# Side-chain changes in a nanobody against a dehydratase

The target was a putative pterin-4-alpha-carbinolamine dehydratase from Comamonadaceae: MNPIHQNRHALSATEIVTQLSKLNGEQAMGWLLIDGALEKSFNFKNFHETIGFVNAVAYICNTENHHPDLAVSYSKCTLRFCTHDFKSLSISDFFCASKVDALLS

The starting binder was a nanobody (VHH): EVQLVESGGGLVQAGGSLRLFCAASGFTFSDYLDAWLRQAPGKRREWVALISTGGVTNYADSVKDRFTISRDNAKNTVSLQMNSLKPEDTAIYFCARFVPGPPVLWGQGTQVTVSS

This is the structural model for those sequences.
């Protein structure tokens, strides 16, 4: 049993800035706040590699029981994390984003 | 505290095979995902293979049909069988455990070098 989910709250603006700083660290191309969601785009050589990434992300997110919106094209996948229950960001959005980064950092 | 320790790396000729092992110790979660990732010099880290608690696997396109991830739950070990190795497989290989909530748990890595 993992006690850190389901009791989450919508993060304050200060908390969001803090979490975004931790998530991105010194990355040049990190996650962005766009229209209230945590968003990042990933580029690949071809569709086969792009879909492979999408499947890996699904695997990670299923373990967290927290899922992004995805926009997928031939060589690009854009992920958007948001906590729909709060219509804003929670710590789960940042946990999922960090694990996606672990796949390709 | 869970610790992950990789072994089995080394130097191998192109076309050869190698088997990596990852030993986990400490307490574990009931639902988690184990992975092998790799990082070649000057390149970004990339995932190689994933295996769920239930044994469902997923492979990066570049290694599909050449590498096989497996887990021995009794020994709490994860292994990666690497066949038909190519010079581009040269990298430091890391095992990782994705647990709900906390950051990813990492081993220290094991070097695999494939010579032509």
């Amino acid at each position: 049993m993992n006690p850190i989910h389901q009791n989450r709250h919508a993060l304050s603006a200060t908390e969001i800035v803090t979490q975004l700083s931790k998530l991105n660290g010194e990355q040049a191309m990190g996650w962005l706040l766009i229209d209230g969601a945590l968003e990042k785009s990933f580029n690949f050589k071809n569709f086969h590699e792009t879909i492979g990434f999408v499947n890996a992300v699904a695997y990670i997110c299923n373990t967290e029981n927290h899922h992004p919106d995805l926009a997928v094209s031939y060589s690009k996948c854009t992920l958007r994390f948001c906590t729909h229950d709060f219509k804003s960001l929670s710590i789960s959005d940042f946990f999922c984003a960090s694990k996606v980064d672990a796949l390709l950092s | 505290e869970v610790q992950l320790v990789e072994s089995g790396g080394g130097l191998v000729q192109a076309g050869g095979s190698l088997r990596l092992f990852c030993a986990a110790s400490g307490f574990t979660f009931s639902d988690y995902l184990d992975a092998w990732l790799r990082q070649a010099p000057g390149k970004r880290r990339e995932w190689v293979a994933l295996i769920s608690t239930g044994g469902v696997t997923n492979y990066a396109d570049s290694v599909k049909d050449r590498f096989t991830i497996s887990r021995d739950n009794a020994k709490n070990t994860v292994s990666l069988q690497m066949n038909s190795l190519k010079p581009e497989d040269t990298a430091i290989y890391f095992c990782a455990r994705f647990v709900p909530g906390p950051p990813v748990l990492w081993g220290q890595g094991t070097q695999v070098t494939v010579s032509s």

Residues are numbered sequentially along each chain, without an antibody numbering scheme. All structures and binding outcomes here were computed, and none was measured.

The site was mostly helical. One stretch of the target presented A56, Y59, I60, T63 and E64, and another, near its C-terminus, presented K99, A102 and L103. The nanobody's CDR1 and CDR2 loops met the first stretch, CDR3 spanned both, and framework residues L37, R45, W47 and W106 lay against the target's C-terminal end.

Each mutant was made from the current lead, initially the starting nanobody. Its changes were kept only if predicted binding improved.

## N58M and G101M

Binder N58, in CDR2, grazed target N55 and A56, while the backbone of G101, in CDR3, hydrogen-bonded to target E64. Versus the current lead, the double mutant was predicted to be the weaker binder. It had no reliable pose from which to read contacts. Either methionine could have been too bulky.

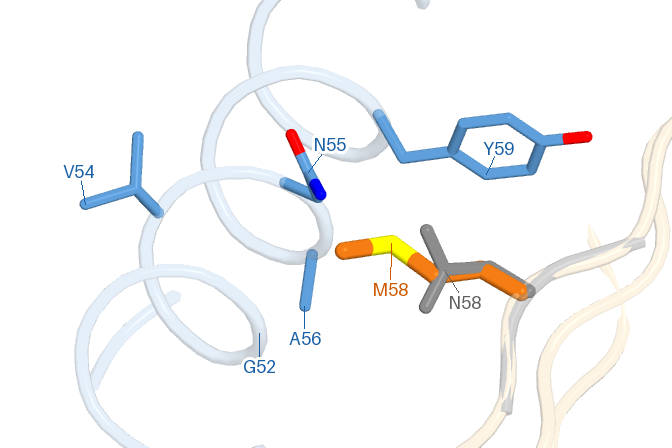
N58M overlaid on the lead's pose near target N55, A56 and Y59, with the old side chain gray, the new one orange and target residues blue. Throughout, dashed lines are the polar contacts of just the one model drawn; the description keeps to bonds found in a majority of the models.

## L33G and N58R

Binder L33, in CDR1, packed against target Y59 and I60, and N58 lay at the edge of target N55 and A56. Introduced into the current lead, these changes produced a predicted loss in binding. No dependable pose emerged. Glycine removed a hydrophobic side chain and arginine added charge, but their effects could not be separated.

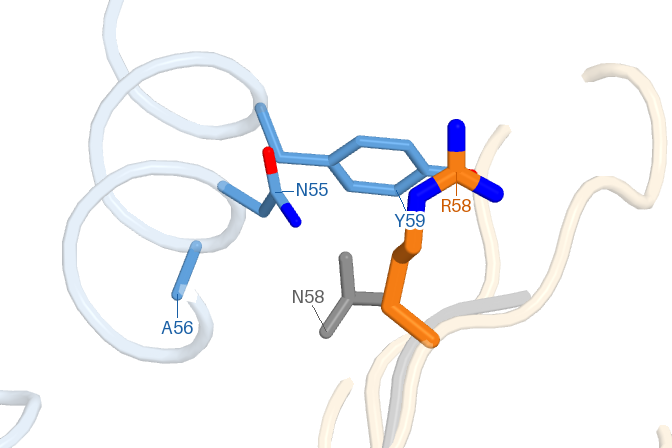
N58R overlaid on the lead's pose, with target N55, A56 and Y59.

## T57D

Binder T57, in CDR2, hydrogen-bonded through its backbone to target Y59. Given T57D, the mutant was expected to fall short of the current lead. Its placement was uncertain. Aspartate retains the backbone groups, so its charge or the loss of threonine's branching may have unsettled the strand.

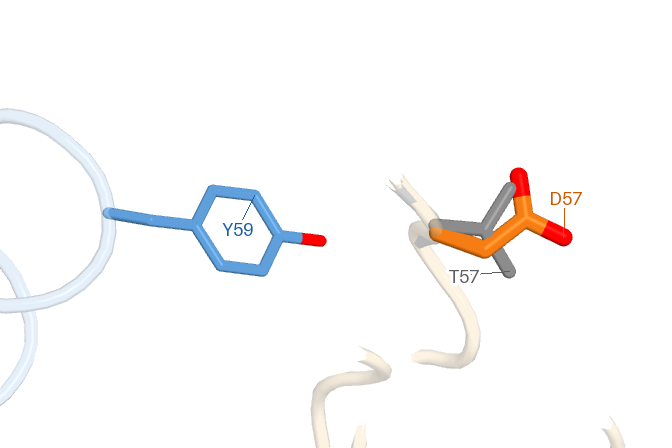
T57D overlaid on the lead's pose, with target Y59.

## F29Y and F98L

Binder F29, in CDR1, had no consistent target contact, whereas F98, in CDR3, rested on target I60, K99 and A102. This mutant was predicted to bind more weakly than the current lead and could not be docked reliably. Leucine may have bridged the two target stretches less well, although F29Y could also have contributed.

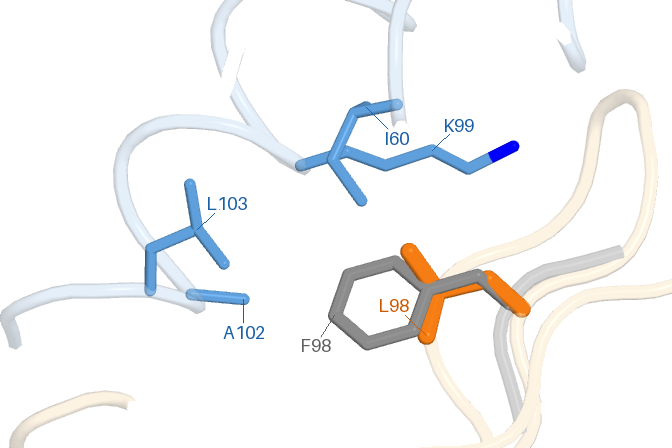
F98L overlaid on the lead's pose, with target I60, K99, A102 and L103.

## G101S

This change added a small side chain to binder G101, whose backbone bonded to target E64. In the current lead, it produced a modelled loss in binding and left the pose unresolved. Glycine permits backbone angles that other residues disfavor, and the CDR3 turn may have needed them.

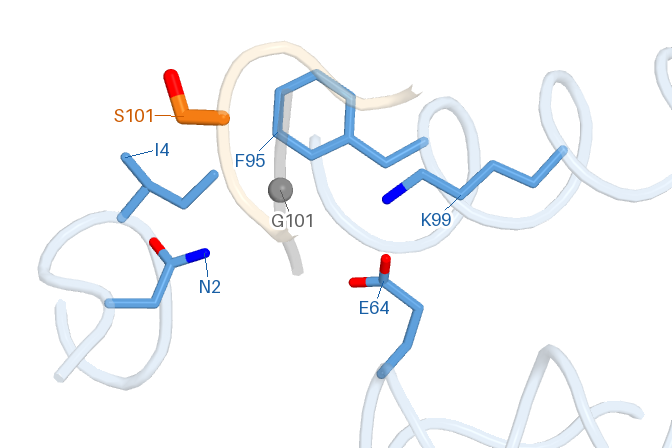
G101S overlaid on the lead's pose, with target E64, F95 and K99.

## L50V and V56I

In the binder's CDR2, L50 touched target A56 and Y59, while V56 both leaned on that tyrosine and hydrogen-bonded to it through the backbone. Given both changes, the mutant was expected to trail the current lead. No trustworthy pose was found. Even conservative swaps alter shape, and shortening one side chain while enlarging the other may have spoiled the fit.

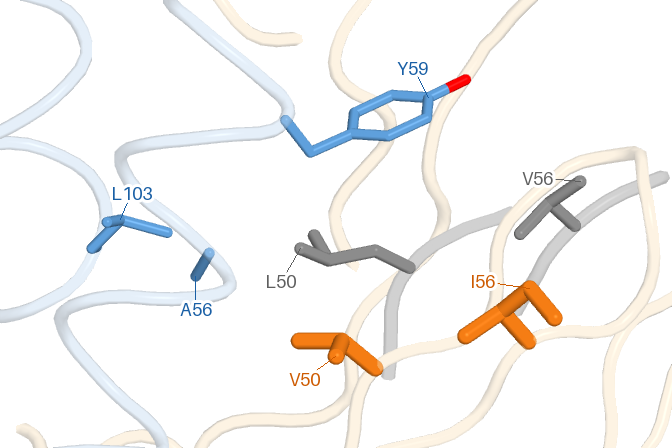
L50V and V56I, with target A56, Y59 and L103.

## V99R and P102D

The backbones of binder V99 and P102, both in CDR3, hydrogen-bonded to target K99. Versus the current lead, the mutant was the weaker predicted binder, with no settled pose. Arginine might have repelled the lysine, or losing proline might have loosened the loop.

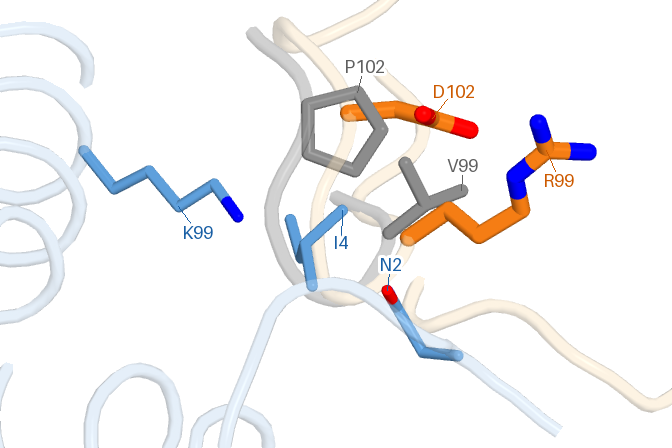
V99R and P102D overlaid on the lead's pose, with target N2, I4 and K99.

## L33Y and P100S

Binder L33 lay against target Y59 and I60, and P100, in CDR3, against target T63. Together, these changes lowered predicted binding relative to the current lead. The pose was unreliable. Each put a hydroxyl into a packing contact, and serine also removed a backbone constraint, so either could have been responsible.

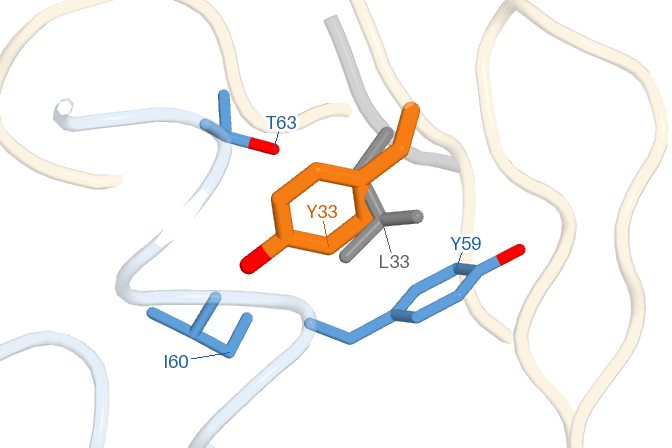
L33Y overlaid on the lead's pose, with target Y59, I60 and T63.

## F98Y and V99P

Binder F98 contacted target I60, K99 and A102, and the backbone of V99 bonded to that same lysine. With both changes, the mutant was expected to fall below the current lead. It lacked a convincing pose. Burying a tyrosine hydroxyl can be costly, but this pair did not isolate that effect from the proline's.

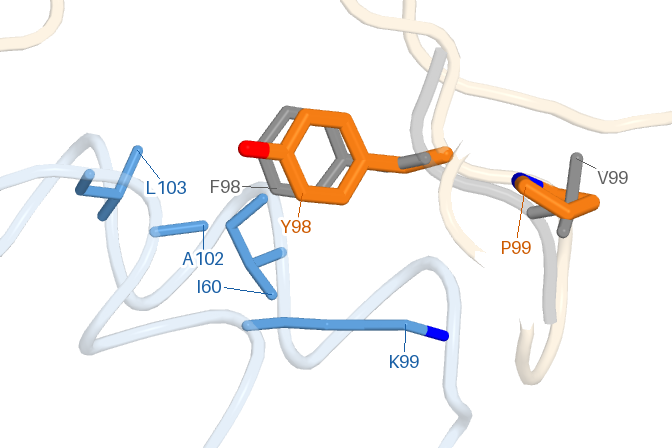
F98Y and V99P overlaid on the lead's pose, with target I60, K99, A102 and L103.

## F98Y and P100S

Here the binder lost both the phenylalanine on target I60, K99 and A102 and the proline on target T63. Against the current lead, the mutant was predicted to bind less well, and its placement was uncertain. Both F98Y mutants had now lost ground, as had both P100S mutants, which cast suspicion on each change without isolating either.

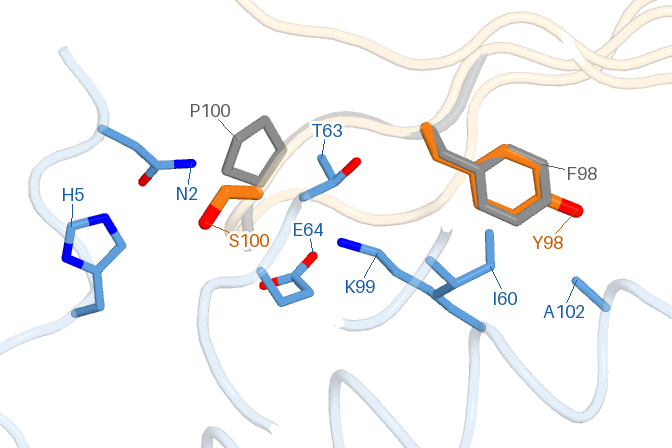
F98Y and P100S overlaid on the lead's pose, with target I60, T63, K99 and A102.

## L33I and S52A

Binder L33 packed against target Y59 and I60, while S52, in CDR2, only brushed the tyrosine. Introduced into the current lead, the pair reduced predicted binding. No firm pose resulted. Isoleucine's earlier branching or the loss of serine's polar group might have disturbed the surface facing target Y59.

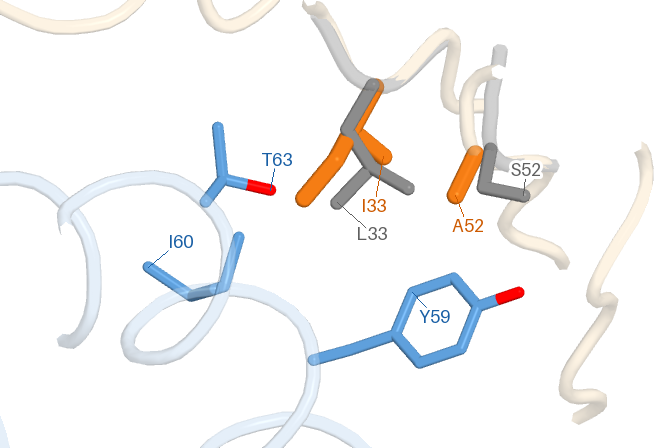
L33I and S52A overlaid on the lead's pose, with target Y59, I60 and T63.

## F29L

Binder F29 made no lasting contact with the target. Given F29L, the mutant was expected to bind less well than the current lead. Its pose was unresolved, and contacts did not explain the loss. This phenylalanine commonly packs inside antibody domains, so it may have supported CDR1.

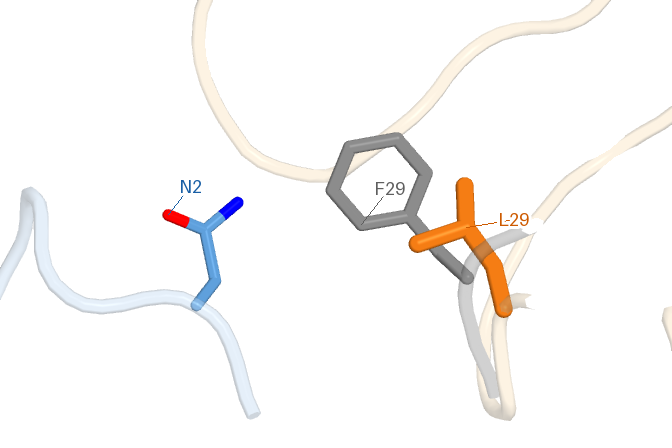
F29L overlaid on the lead's pose, with target N2.

## Y32R

Binder Y32, in CDR1, made only glancing contact with target T63. Versus the current lead, Y32R was predicted to be the weaker binder and had no dependable pose. So light a contact explained little, though the ring may have braced neighboring loops.

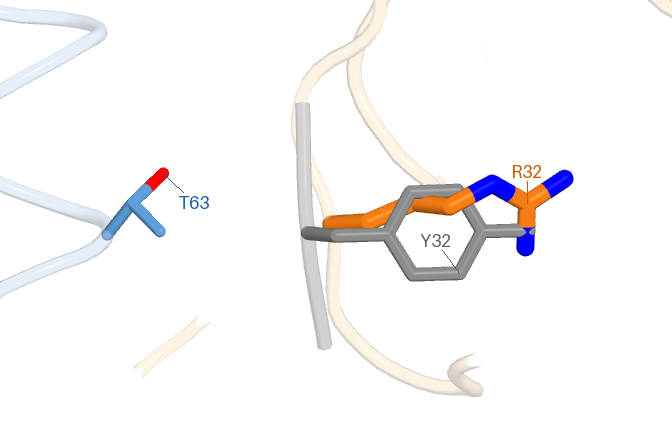
Y32R overlaid on the lead's pose, with target T63.

## P102R

Binder P102 offered its backbone to target K99 for a hydrogen bond. Placed in the current lead, arginine produced a predicted loss in binding, without a reliable pose. Mutants carrying either charge here had now fared poorly, suggesting that proline's rigidity mattered.

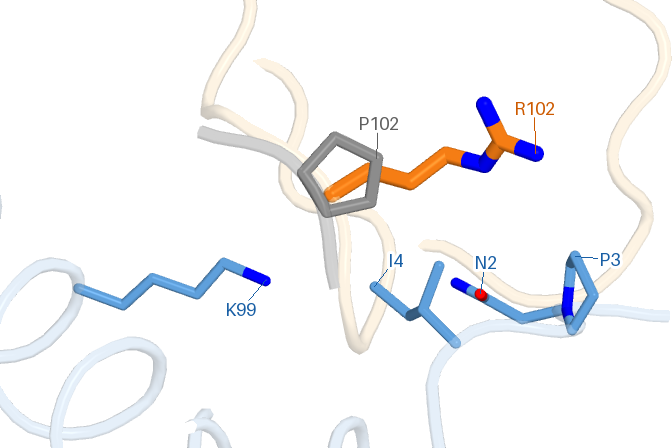
P102R overlaid on the lead's pose, with target N2, P3, I4 and K99.

## L33A

This change trimmed the binder leucine that met target Y59 and I60. Given L33A, the mutant was expected to fall short of the current lead. It could not be placed with confidence. A methyl group was probably too small to cover this hydrophobic patch.

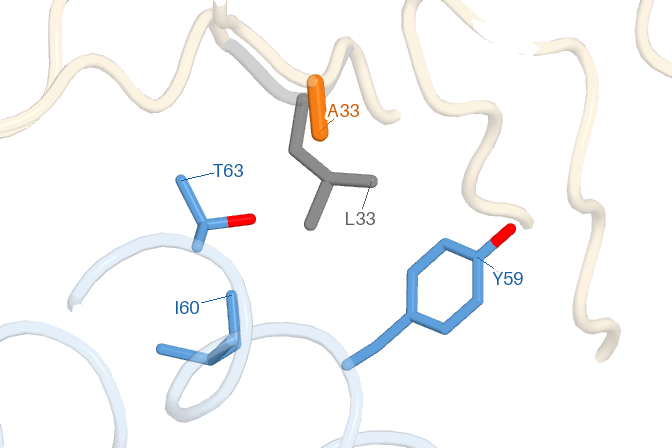
L33A overlaid on the lead's pose, with target Y59, I60 and T63.

## S52N

Binder S52 lay just within reach of target Y59. Versus the current lead, S52N was predicted to be a far stronger binder, and it became the new lead. N52 still only grazed the tyrosine, so contacts did not explain the gain. Its amide may have helped to organize CDR2.

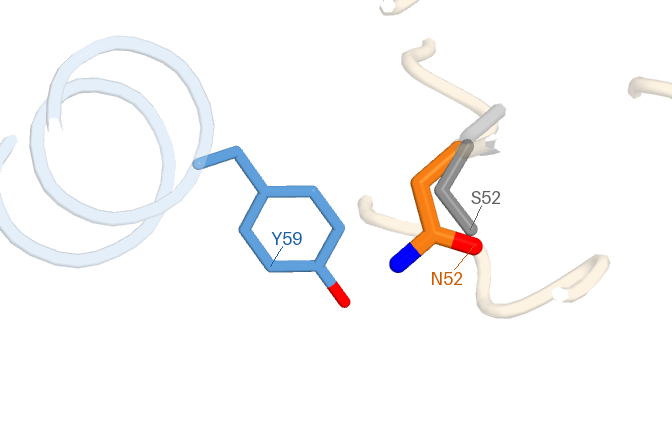
S52N, with target Y59.

## P102T

In the current lead, now carrying S52N, the backbone of binder P102 still bonded to target K99. Introducing threonine produced a large predicted loss in binding and left no credible pose. Because threonine is uncharged, this strengthened the inference that the loop needed proline's ring.

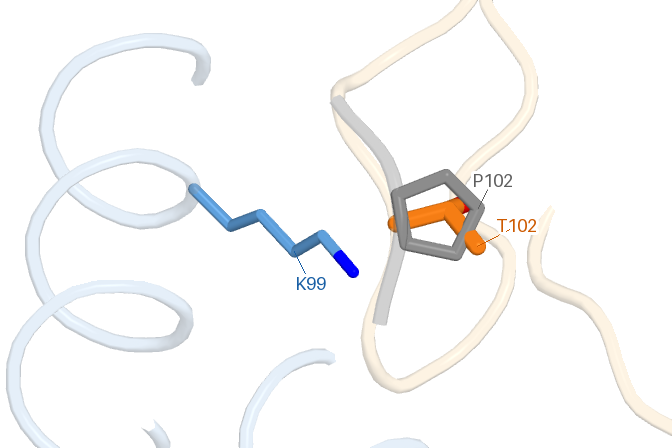
P102T overlaid on the lead's pose, with target K99.

## G101R

Binder G101 hydrogen-bonded through its backbone to target E64. Given G101R, the mutant was expected to fall far short of the current lead, and its pose was unresolved. Although arginine might have paired with the glutamate, this position apparently tolerated side chains poorly, consistent with the serine and methionine mutants.

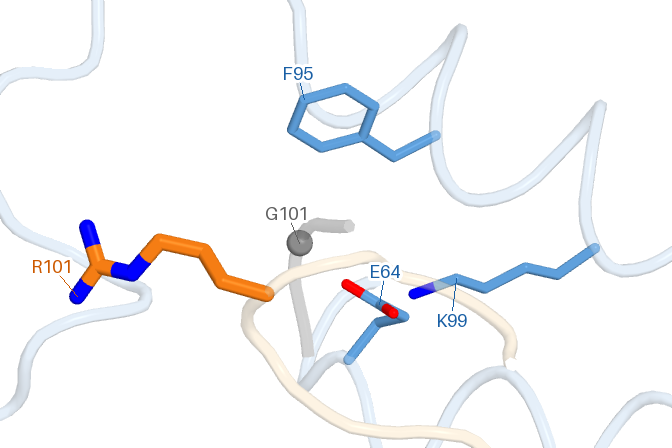
G101R overlaid on the lead's pose, with target E64, F95 and K99.

## L33F and V99P

Binder L33 packed against target Y59 and I60, and the backbone of V99 bonded to target K99. Versus the current lead, this mutant was predicted to bind far more strongly, and both changes were kept.

F33 and P99 preserved those contacts. Elsewhere, binder R45 gained a hydrogen bond to the backbone of target D101, the V56 backbone regained its bond to target Y59, and F98 reached target L103. Phenylalanine may have covered the hydrophobic patch more fully, while proline may have stiffened CDR3. Neither was tested alone, and V99P had also appeared in a losing mutant with F98Y, so the credit belonged to the pair.

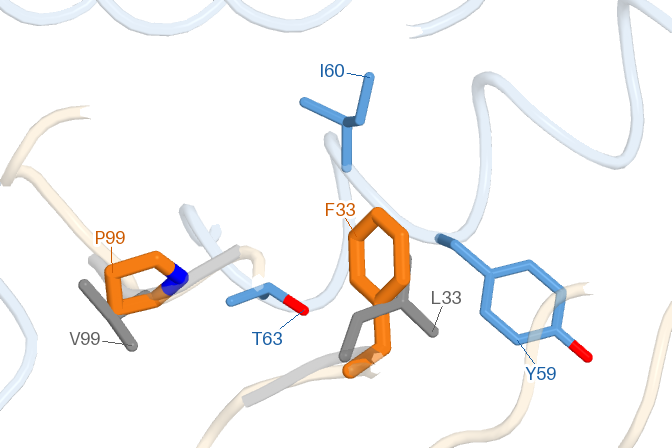
L33F and V99P, with target Y59, I60 and T63.

## The final design

The best design carried L33F, S52N and V99P: EVQLVESGGGLVQAGGSLRLFCAASGFTFSDYFDAWLRQAPGKRREWVALINTGGVTNYADSVKDRFTISRDNAKNTVSLQMNSLKPEDTAIYFCARFPPGPPVLWGQGTQVTVSS

Its predicted binding far exceeded that of the starting nanobody, although the modelled interface was only moderately certain.

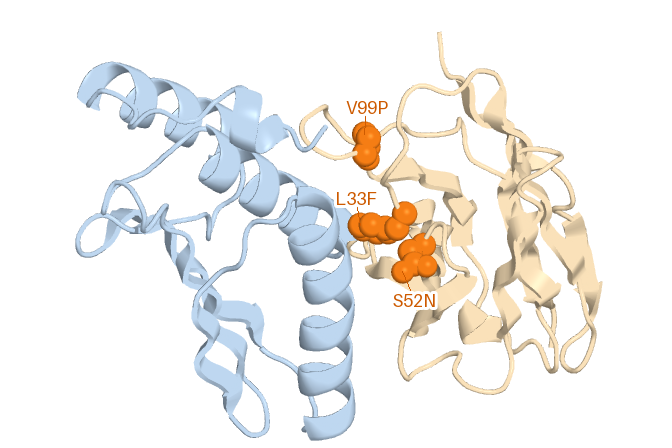
The final complex, with the target pale blue, the binder pale orange and side chains that differ from the start as orange spheres.

## What the target wanted from a binder

The predictions favored close packing around target Y59. Binder F33, L50, N52 and N58 surrounded it in the final model, and the backbones of V56 and T57 hydrogen-bonded to it. Position 33 did best with a large nonpolar ring, in the company of P99, and position 52 with asparagine.

In CDR3, they favored phenylalanine at 98, against target K99, A102 and L103, followed by P99, P100, G101 and P102. This segment bonded to target K99 and E64 through its backbone, so its shape probably mattered more than complementary charge. Framework residues L37, R44, R45, W47 and W106 completed the interface at the target's C-terminal end, but were never varied.

The predictions argued against shrinking binder position 33, replacing G101 or P102, or introducing aspartate at 57 or arginine at 32. They also favored keeping F29 despite its lack of steady target contact and, on evidence from paired changes only, F98 and P100.